Target: Nuclear transport factor 2 family protein, from the TACK group

Target sequence: MNADQKTLTEVTQTLKGMFEAYKRKDLSGVLSYWATDSDIVIIGSGEDEKAVGIGKVVEGLLRDWAQADITAIGVKNFTVSAAGVVAWFAADFTYNYKVQGKEGALPGRLTGVVEKRNGKWLWVQMHFSTPSTVQDKGQSWPKP

Starting binder sequence: MVKIFRYKYKGWKAVLVEINDGDRNPNKPIKVFVKSPDDPEMSDEEFEKEAEKFVDEVEKELES

Predicted structure:
Amino acid sequence: MNADQKTLTEVTQTLKGMFEAYKRKDLSGVLSYWATDSDIVIIGSGEDEKAVGIGKVVEGLLRDWAQADITAIGVKNFTVSAAGVVAWFAADFTYNYKVQGKEGALPGRLTGVVEKRNGKWLWVQMHFSTPSTVQDKGQSWPKP
Amino acid sequence: MVKIFRYKYKGWKAVLVEINDGDRNPNKPIKVFVKSPDDPEMSDEEFEKEAEKFVDEVEKELES
Repeated sequence: MNADQKTLTEVTQTLKGMFEAYKRKDLSGVLSYWATDSDIVIIGSGEDEKAVGIGKVVEGLLRDWAQADITAIGVKNFTVSAAGVVAWFAADFTYNYKVQGKEGALPGRLTGVVEKRNGKWLWVQMHFSTPSTVQDKGQSWPKP
Repeated sequence: MVKIFRYKYKGWKAVLVEINDGDRNPNKPIKVFVKSPDDPEMSDEEFEKEAEKFVDEVEKELES
């Protein structure tokens, strides 16, 4: 169900705040947006990128920051749905980054789930992916 | 009661203290002590010493 305007505004702000802290390499700031439940999840686009629980999330953040500076975040086609204290979102999503002074971009899609606790939307799940390199446009399945 | 996590990765070092207030609180407070590679140099021994002071201060705050 599409979120009402208040929820849309609030979830937009938590997305912006979390990624601003991420761009600043602010560990405490990023973690302030996340729930601390044992079953929170981040899934990134790399083969080894599944983090379950706050400890693994921290490991992933430190690896990200050791490898690159994040220079910009691009968001398009952002949609938010909600039911009760839970909201979920999807977007076209691009990381812009620098490695050793060289600029790069990683375009893909982001989905996530947030839960409202004590008036604050806390992240409980995030998934970033890129389109398959083995499926041509119009193909639902890669060739066997 | 607290849970303590320690991390090192390519010049990043962090100590994370998860505060458990004795209830099944799903959003436990978290305190972080972190050193980035861009900060003034600190030996591993110096970091551990400062991190222990940080943990002690967090624990003292819980006692008050």

Every structure and outcome here is computed, so the verdicts reflect predicted interfaces and not measured affinities.

## Variant 1

What happens when the starting binder takes Y7->F/R24->G, in its first strand and a loop?

The result is a large predicted gain, and this becomes the working design. The model cannot place the starting binder reliably, but F7 now rests against G55, V58, E59 and L62 on a target helix. G24 makes no consistent contact. Removing the tyrosine hydroxyl may suit this largely nonpolar patch, though either substitution could contribute.

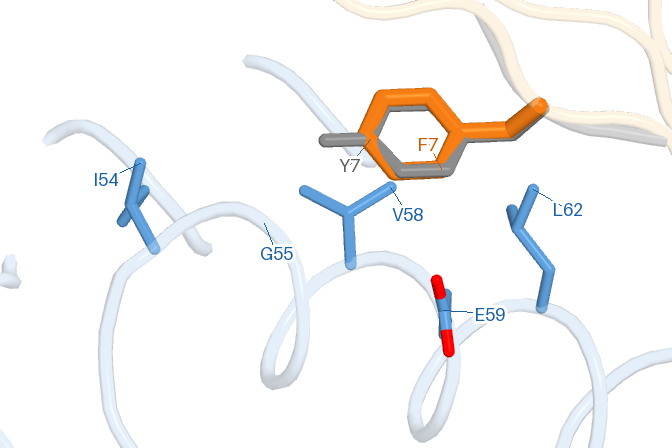
Y7->F is shown with the old side chain in gray, the new one in orange, and target I54, G55, V58, E59 and L62 in blue. In every panel, a dashed line is a polar contact in that particular model; the text follows the consensus of the predictions, so the two can differ.

## Variant 2

How does the binder fare with the loop substitutions K10->F/I30->M?

It is far less likely to bind, by the model, and the working design stands. Binder K10 grazes target A66, and I30 lies against target L31 and T36, whereas the variant has no reliable placement. A flexible methionine might fit less well than branched isoleucine, but its effect cannot be separated from that of the new aromatic ring.

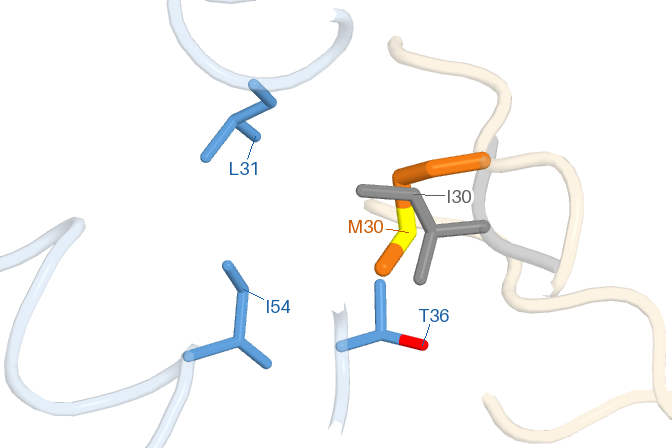
I30->M is shown beside target L31, T36 and I54.

## Variant 3

What follows from Y9->R/A14->L/L16->V/P26->V, across the binder's first two strands and a loop?

The set is predicted to be strongly deleterious and is dropped. In the working design, Y9 lies along target L62, R63 and A66 and hydrogen-bonds to Q67, while L16 meets target I54. A14 brushes target L27, and P26 skims target T36 and D37. The variant cannot be positioned with confidence. Trading a ring for a positive charge near target R63 is one plausible cause.

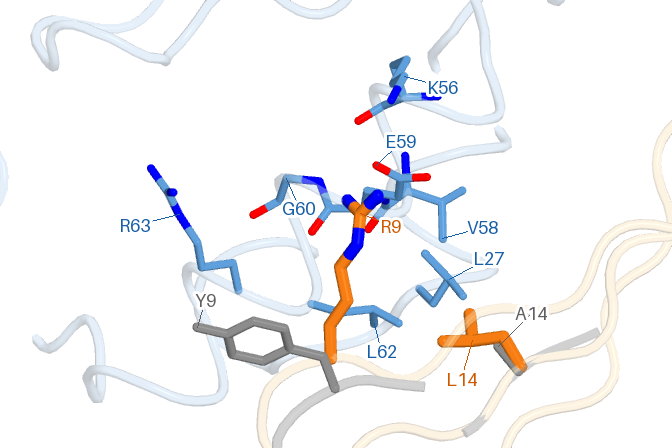
Y9->R/A14->L is overlaid on the earlier design's pose, with target residues including L27, E59, L62 and R63.

## Variant 4

Does phenylalanine at three binder strand positions, Y9->F/W12->F/L16->F, help or hurt?

The calculation strongly disfavors it, so nothing carries forward. Y9 gives up the hydroxyl available to bond with target Q67. W12, which spans target K25, L62, W65 and A66, shrinks, while L16 grows beside target I54. No dependable complex emerges, suggesting that hydrophobic character alone is not enough at these positions.

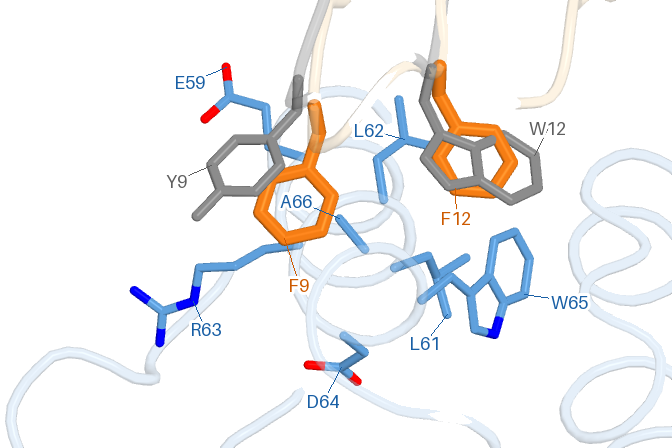
Y9->F/W12->F is laid onto the earlier design's pose, near target L62, R63, W65 and A66.

## Variant 5

What is the effect of F5->T/V34->S/L62->Y, in the binder's first strand, third strand and helix?

It is predicted to be beneficial, and all three substitutions enter the working design. Binder positions 5 and 62 have no persistent target contact before or after, and S34 meets target L27 as valine does. Elsewhere, binder E18 gains contact with target I54, and binder V32 with target L31. The sheet may settle differently, but the contacts do not reveal which substitution is responsible.

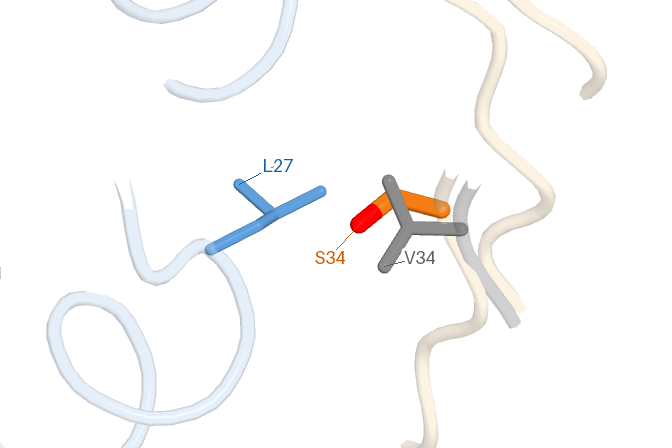
V34->S is shown next to target L27.

## Variant 6

How does the model judge tryptophan in a binder strand and loop, F7->W/K28->W?

It predicts a large loss, and the working design is unchanged. Beforehand, F7 covers target G55, V58 and E59, and the K28 backbone hydrogen-bonds to target T36. Afterward, the binder's position is uncertain. The bulky indole may be hard to accommodate at either site.

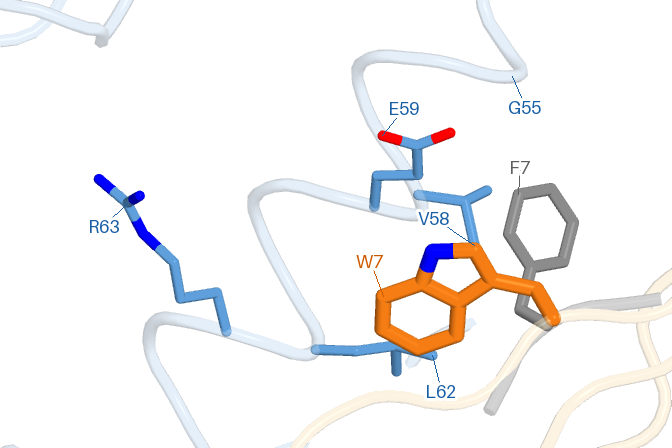
F7->W is superimposed on the earlier design's pose, with target G55, V58, E59, L62 and R63.

## Variant 7

What comes of E18->K/K28->A/I30->H, in the binder's second strand and the following loop?

This variant is strongly disfavored by the calculation and is set aside. E18 sits against target I54, but K18 instead contacts target T36 and hydrogen-bonds to its backbone. H30 retains target L31 and T36 but also loses I54, which I30 reaches in the working design. A28 keeps the backbone bond to target T36, and binder P26 adds its own. Extra bonding there apparently fails to offset the costs, which may include leaving I54.

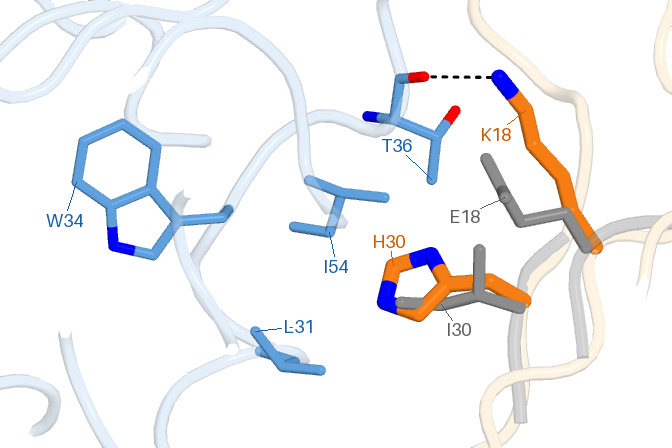
E18->K/I30->H is shown with target L31, W34, T36 and I54.

## Variant 8

Where does R6->N/I30->A, in the first strand and a loop, leave the binder?

It is more likely to bind, by the model, and becomes the working design. Position 6 has no lasting target contact with either side chain. A30 gives up isoleucine's contacts with target L31 and I54, but stays against T36 and bonds to it through the binder backbone.

Elsewhere, binder F7 reaches target L62, L16 reaches target I54, and the G24 backbone bonds to target R117. Binder W12 loses target A66, and K28 loses its backbone bond to target T36. A small residue at position 30 may let the loop reseat in a way that methionine and histidine do not, although none is tested alone.

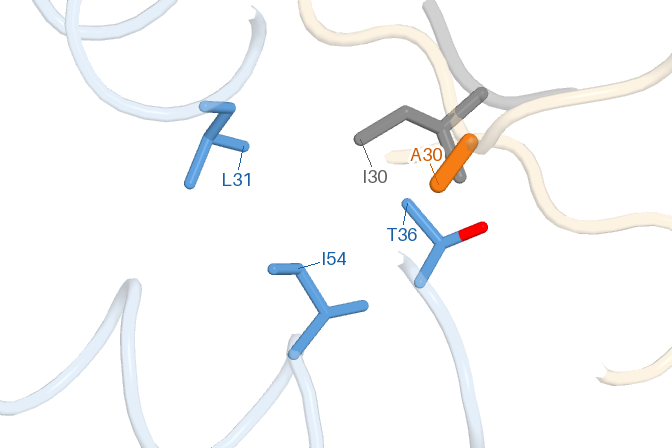
I30->A appears beside target L31, T36 and I54.

## Variant 9

What does the strand pair Y9->R/E18->A do to the binder?

It brings a large predicted loss and is not kept. The substitutions remove the ring lying on target L62, R63 and A66 and shorten the side chain touching target I54, leaving no trustworthy docked arrangement. As in variant 3, arginine might be repelled by target R63, but again it is not the only change.

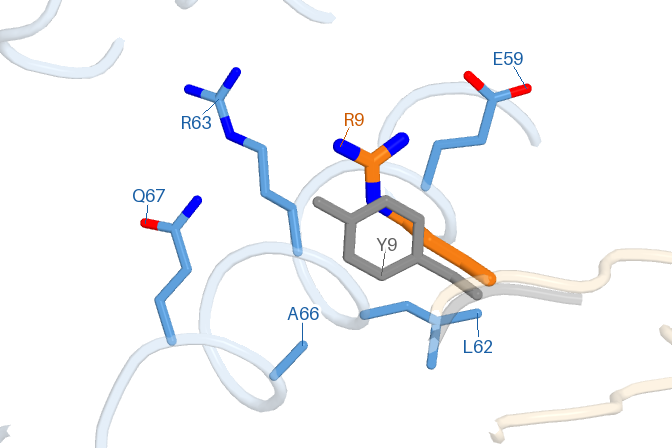
Y9->R is shown among target E59, L62, R63, A66 and Q67.

## Variant 10

How does N20->F/N27->I/K28->N/M42->I, in the binder's second strand and loops, compare?

The calculation favors it, making it the working design. Where K28 has no stable contact, N28 hydrogen-bonds to both the backbone and side chain of target T36 and rests on target L122. I27 loses asparagine's bond to target N118 and only brushes T36. Positions 20 and 42 make no regular contact in either form.

Binder L16 adds target V58, and P26 shifts from target N118 to T36 and D37. The G24 bond to target R117 and A30's packing against target T36 disappear. The short amide of N28, able to donate and accept hydrogen bonds, is a plausible but unisolated source of the gain.

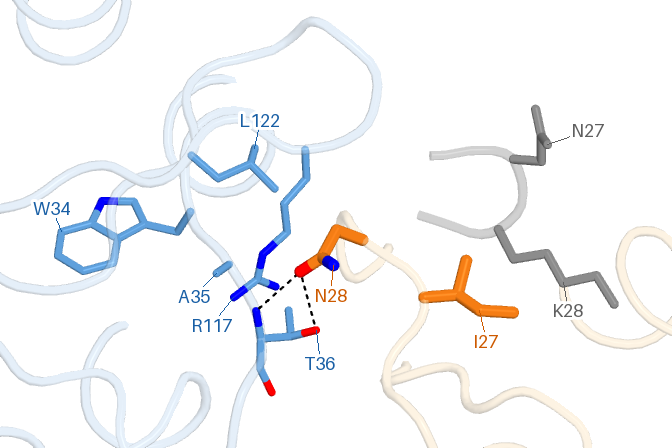
N27->I/K28->N is shown with the old binder laid onto the new pose, beside target W34, A35, T36, R117 and L122.

## Variant 11

What if two binder strand positions revert alongside a loop change, in F7->Y/P29->A/S34->V?

The combination is predicted to be deleterious, so the working design stays. Y7 keeps target V58, E59 and L62 and hydrogen-bonds to the G55 backbone, while V34 meets target L27 more fully than serine does. However, P29's contact with target S32 gives way to a glancing one between A29 and target T36. Binder N28 loses target L122 and its bond to the T36 side chain, and P26 loses target D37. Proline's rigidity may help hold this loop in shape.

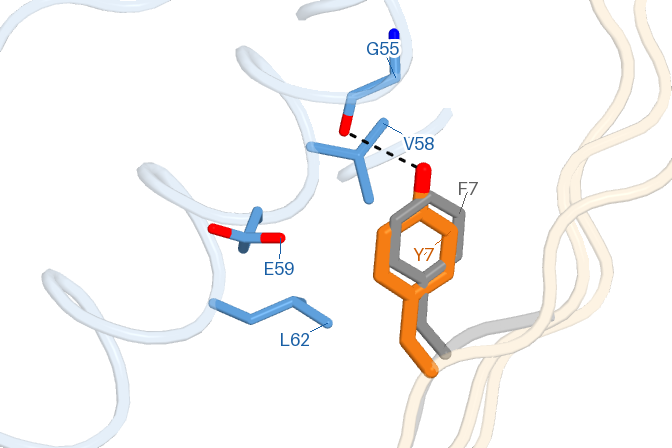
F7->Y is shown against target G55, V58, E59 and L62.

## Variant 12

What results from replacing charged binder residues in a loop and the second strand, K10->I/E18->M?

The outcome is a large predicted loss, and neither substitution is retained. I10 only skims target A66, against which K10 rests, and M18 contacts target I54 just as glutamate does. These small contact differences do not explain the size of the loss.

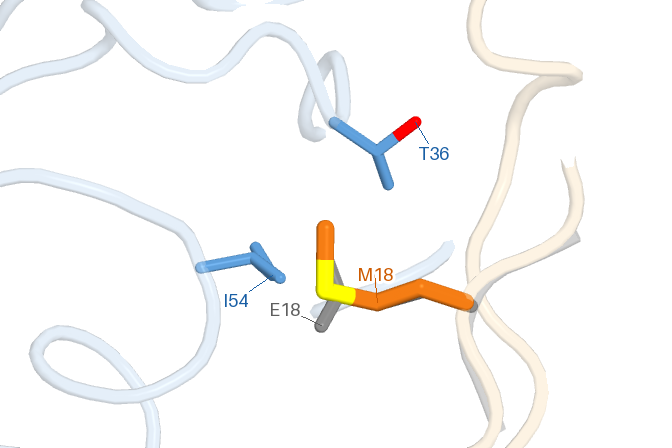
E18->M is shown with target T36 and I54.

## Variant 13

How does the binder respond to F7->M/P29->Y/S34->Q, in two strands and a loop?

By the model it is much less likely to bind, and the variant is discarded. In the working design, F7 covers target G55, V58, E59 and L62, P29 meets target S32, and S34 grazes target L27. The variant finds no convincing placement. Losing the flat ring at position 7, the loop's proline, or both could account for this.

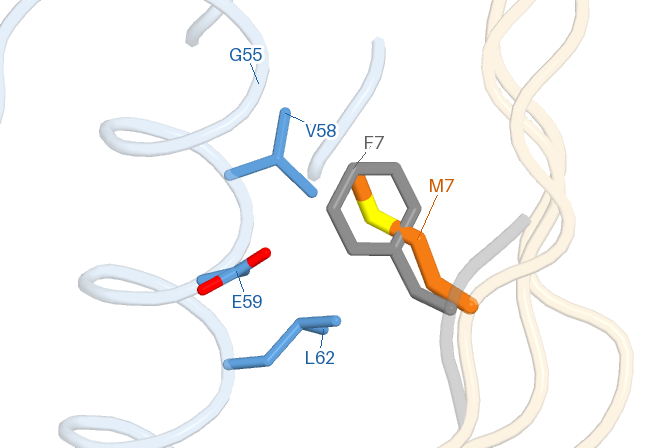
F7->M appears with target G55, V58, E59 and L62.

## Variant 14

What is the verdict on W12->Y/L16->F, both in the binder's second strand?

The pair is strongly disfavored by the calculation and goes no further. W12 lies against target K25, L62 and W65, and L16 against target I54 and V58, but the variant cannot be docked reliably. As in variant 4, a smaller ring at 12 accompanies a larger side chain at 16, so lost coverage and crowding both remain possible causes.

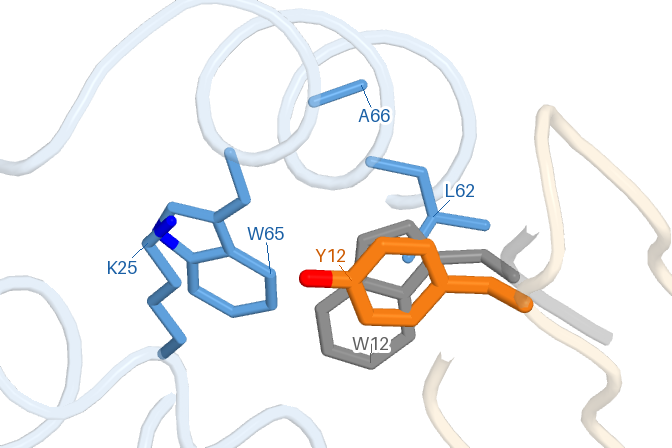
W12->Y is shown among target K25, L62, W65 and A66.

## Variant 15

What happens with Y9->E/E18->D/N28->G, in two binder strands and a loop?

These are predicted to be highly deleterious together, leaving the working design in place. An acid replaces the ring on target L62, R63 and A66, the side chain at target I54 shortens, and the amide at target T36 and L122 vanishes. The model no longer settles on a binding position. Since variants with either charge at binder position 9 fare poorly, the ring's packing may matter more than charge.

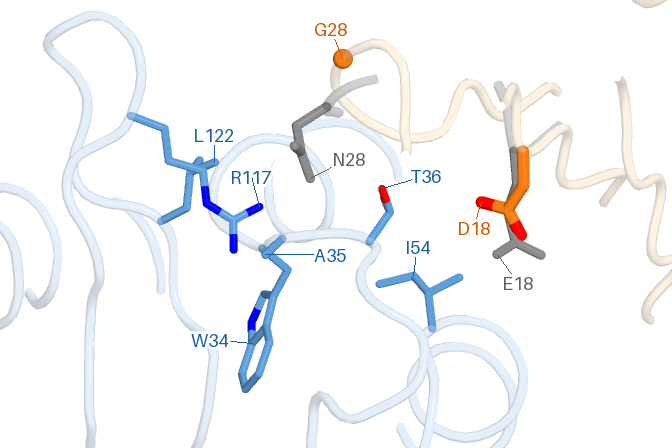
E18->D/N28->G is shown with target W34, A35, T36, I54, R117 and L122.

## Variant 16

How does F7->I/S34->Q, in the binder's first and third strands, turn out?

It gives a predicted loss and is not adopted. I7 keeps target V58, E59 and L62 but lacks phenylalanine's contact with G55. Q34 rests on target L27, which serine only grazes, and hydrogen-bonds to its backbone, while binder W12 regains target A66. These additions may not make up for losing a flat ring over the glycine, though the two substitutions are not separated.

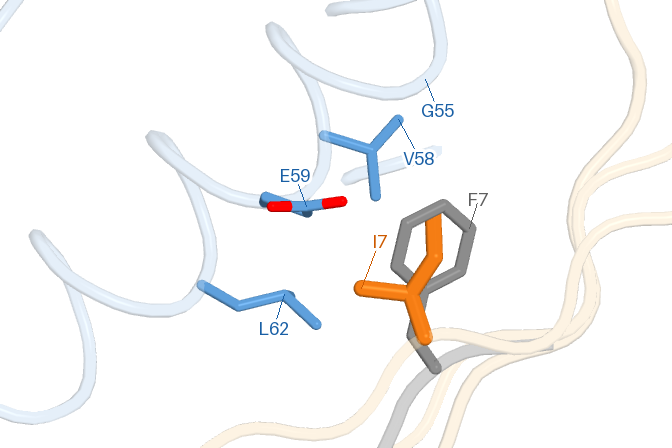
F7->I is shown beside target G55, V58, E59 and L62.

## What the predictions favor

The best design is variant 10, a large predicted gain over the start with a confidently modelled interface. It carries F5->T/R6->N/Y7->F/N20->F/R24->G/N27->I/K28->N/I30->A/V34->S/M42->I/L62->Y.

Final binder sequence: MVKITNFKYKGWKAVLVEIFDGDGNPINPAKVFSKSPDDPEISDEEFEKEAEKFVDEVEKEYES

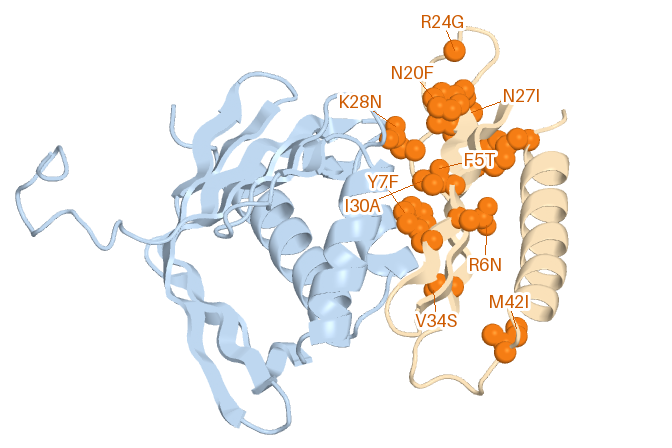
The whole final complex is shown with the target in pale blue, the binder in pale orange, and side chains that differ from the start as orange spheres.

The predictions favor a binder sheet that lays aromatic side chains along the target helix running from I54 to Q67. Phenylalanine at binder position 7 covers target G55, V58, E59 and L62, tyrosine at 9 covers target L62, R63 and A66, and tryptophan at 12 covers target K25, L62 and W65. Around them, binder L16 and E18 meet target I54, K10 meets target A66, and V32 meets target L27, S28 and L31.

In the binder loop near target T36, the model prefers a hydrogen-bonding asparagine at 28, prolines at 26 and 29, and a small alanine at 30. Serine is preferred at 34 in the adjoining strand.

Because every variant combines substitutions, these preferences are inferences. The calculations disfavor variants that replace binder F7, put a charge at 9, shrink W12 while enlarging L16, or replace E18 or P29, even in cases where the variant gains a hydrogen bond.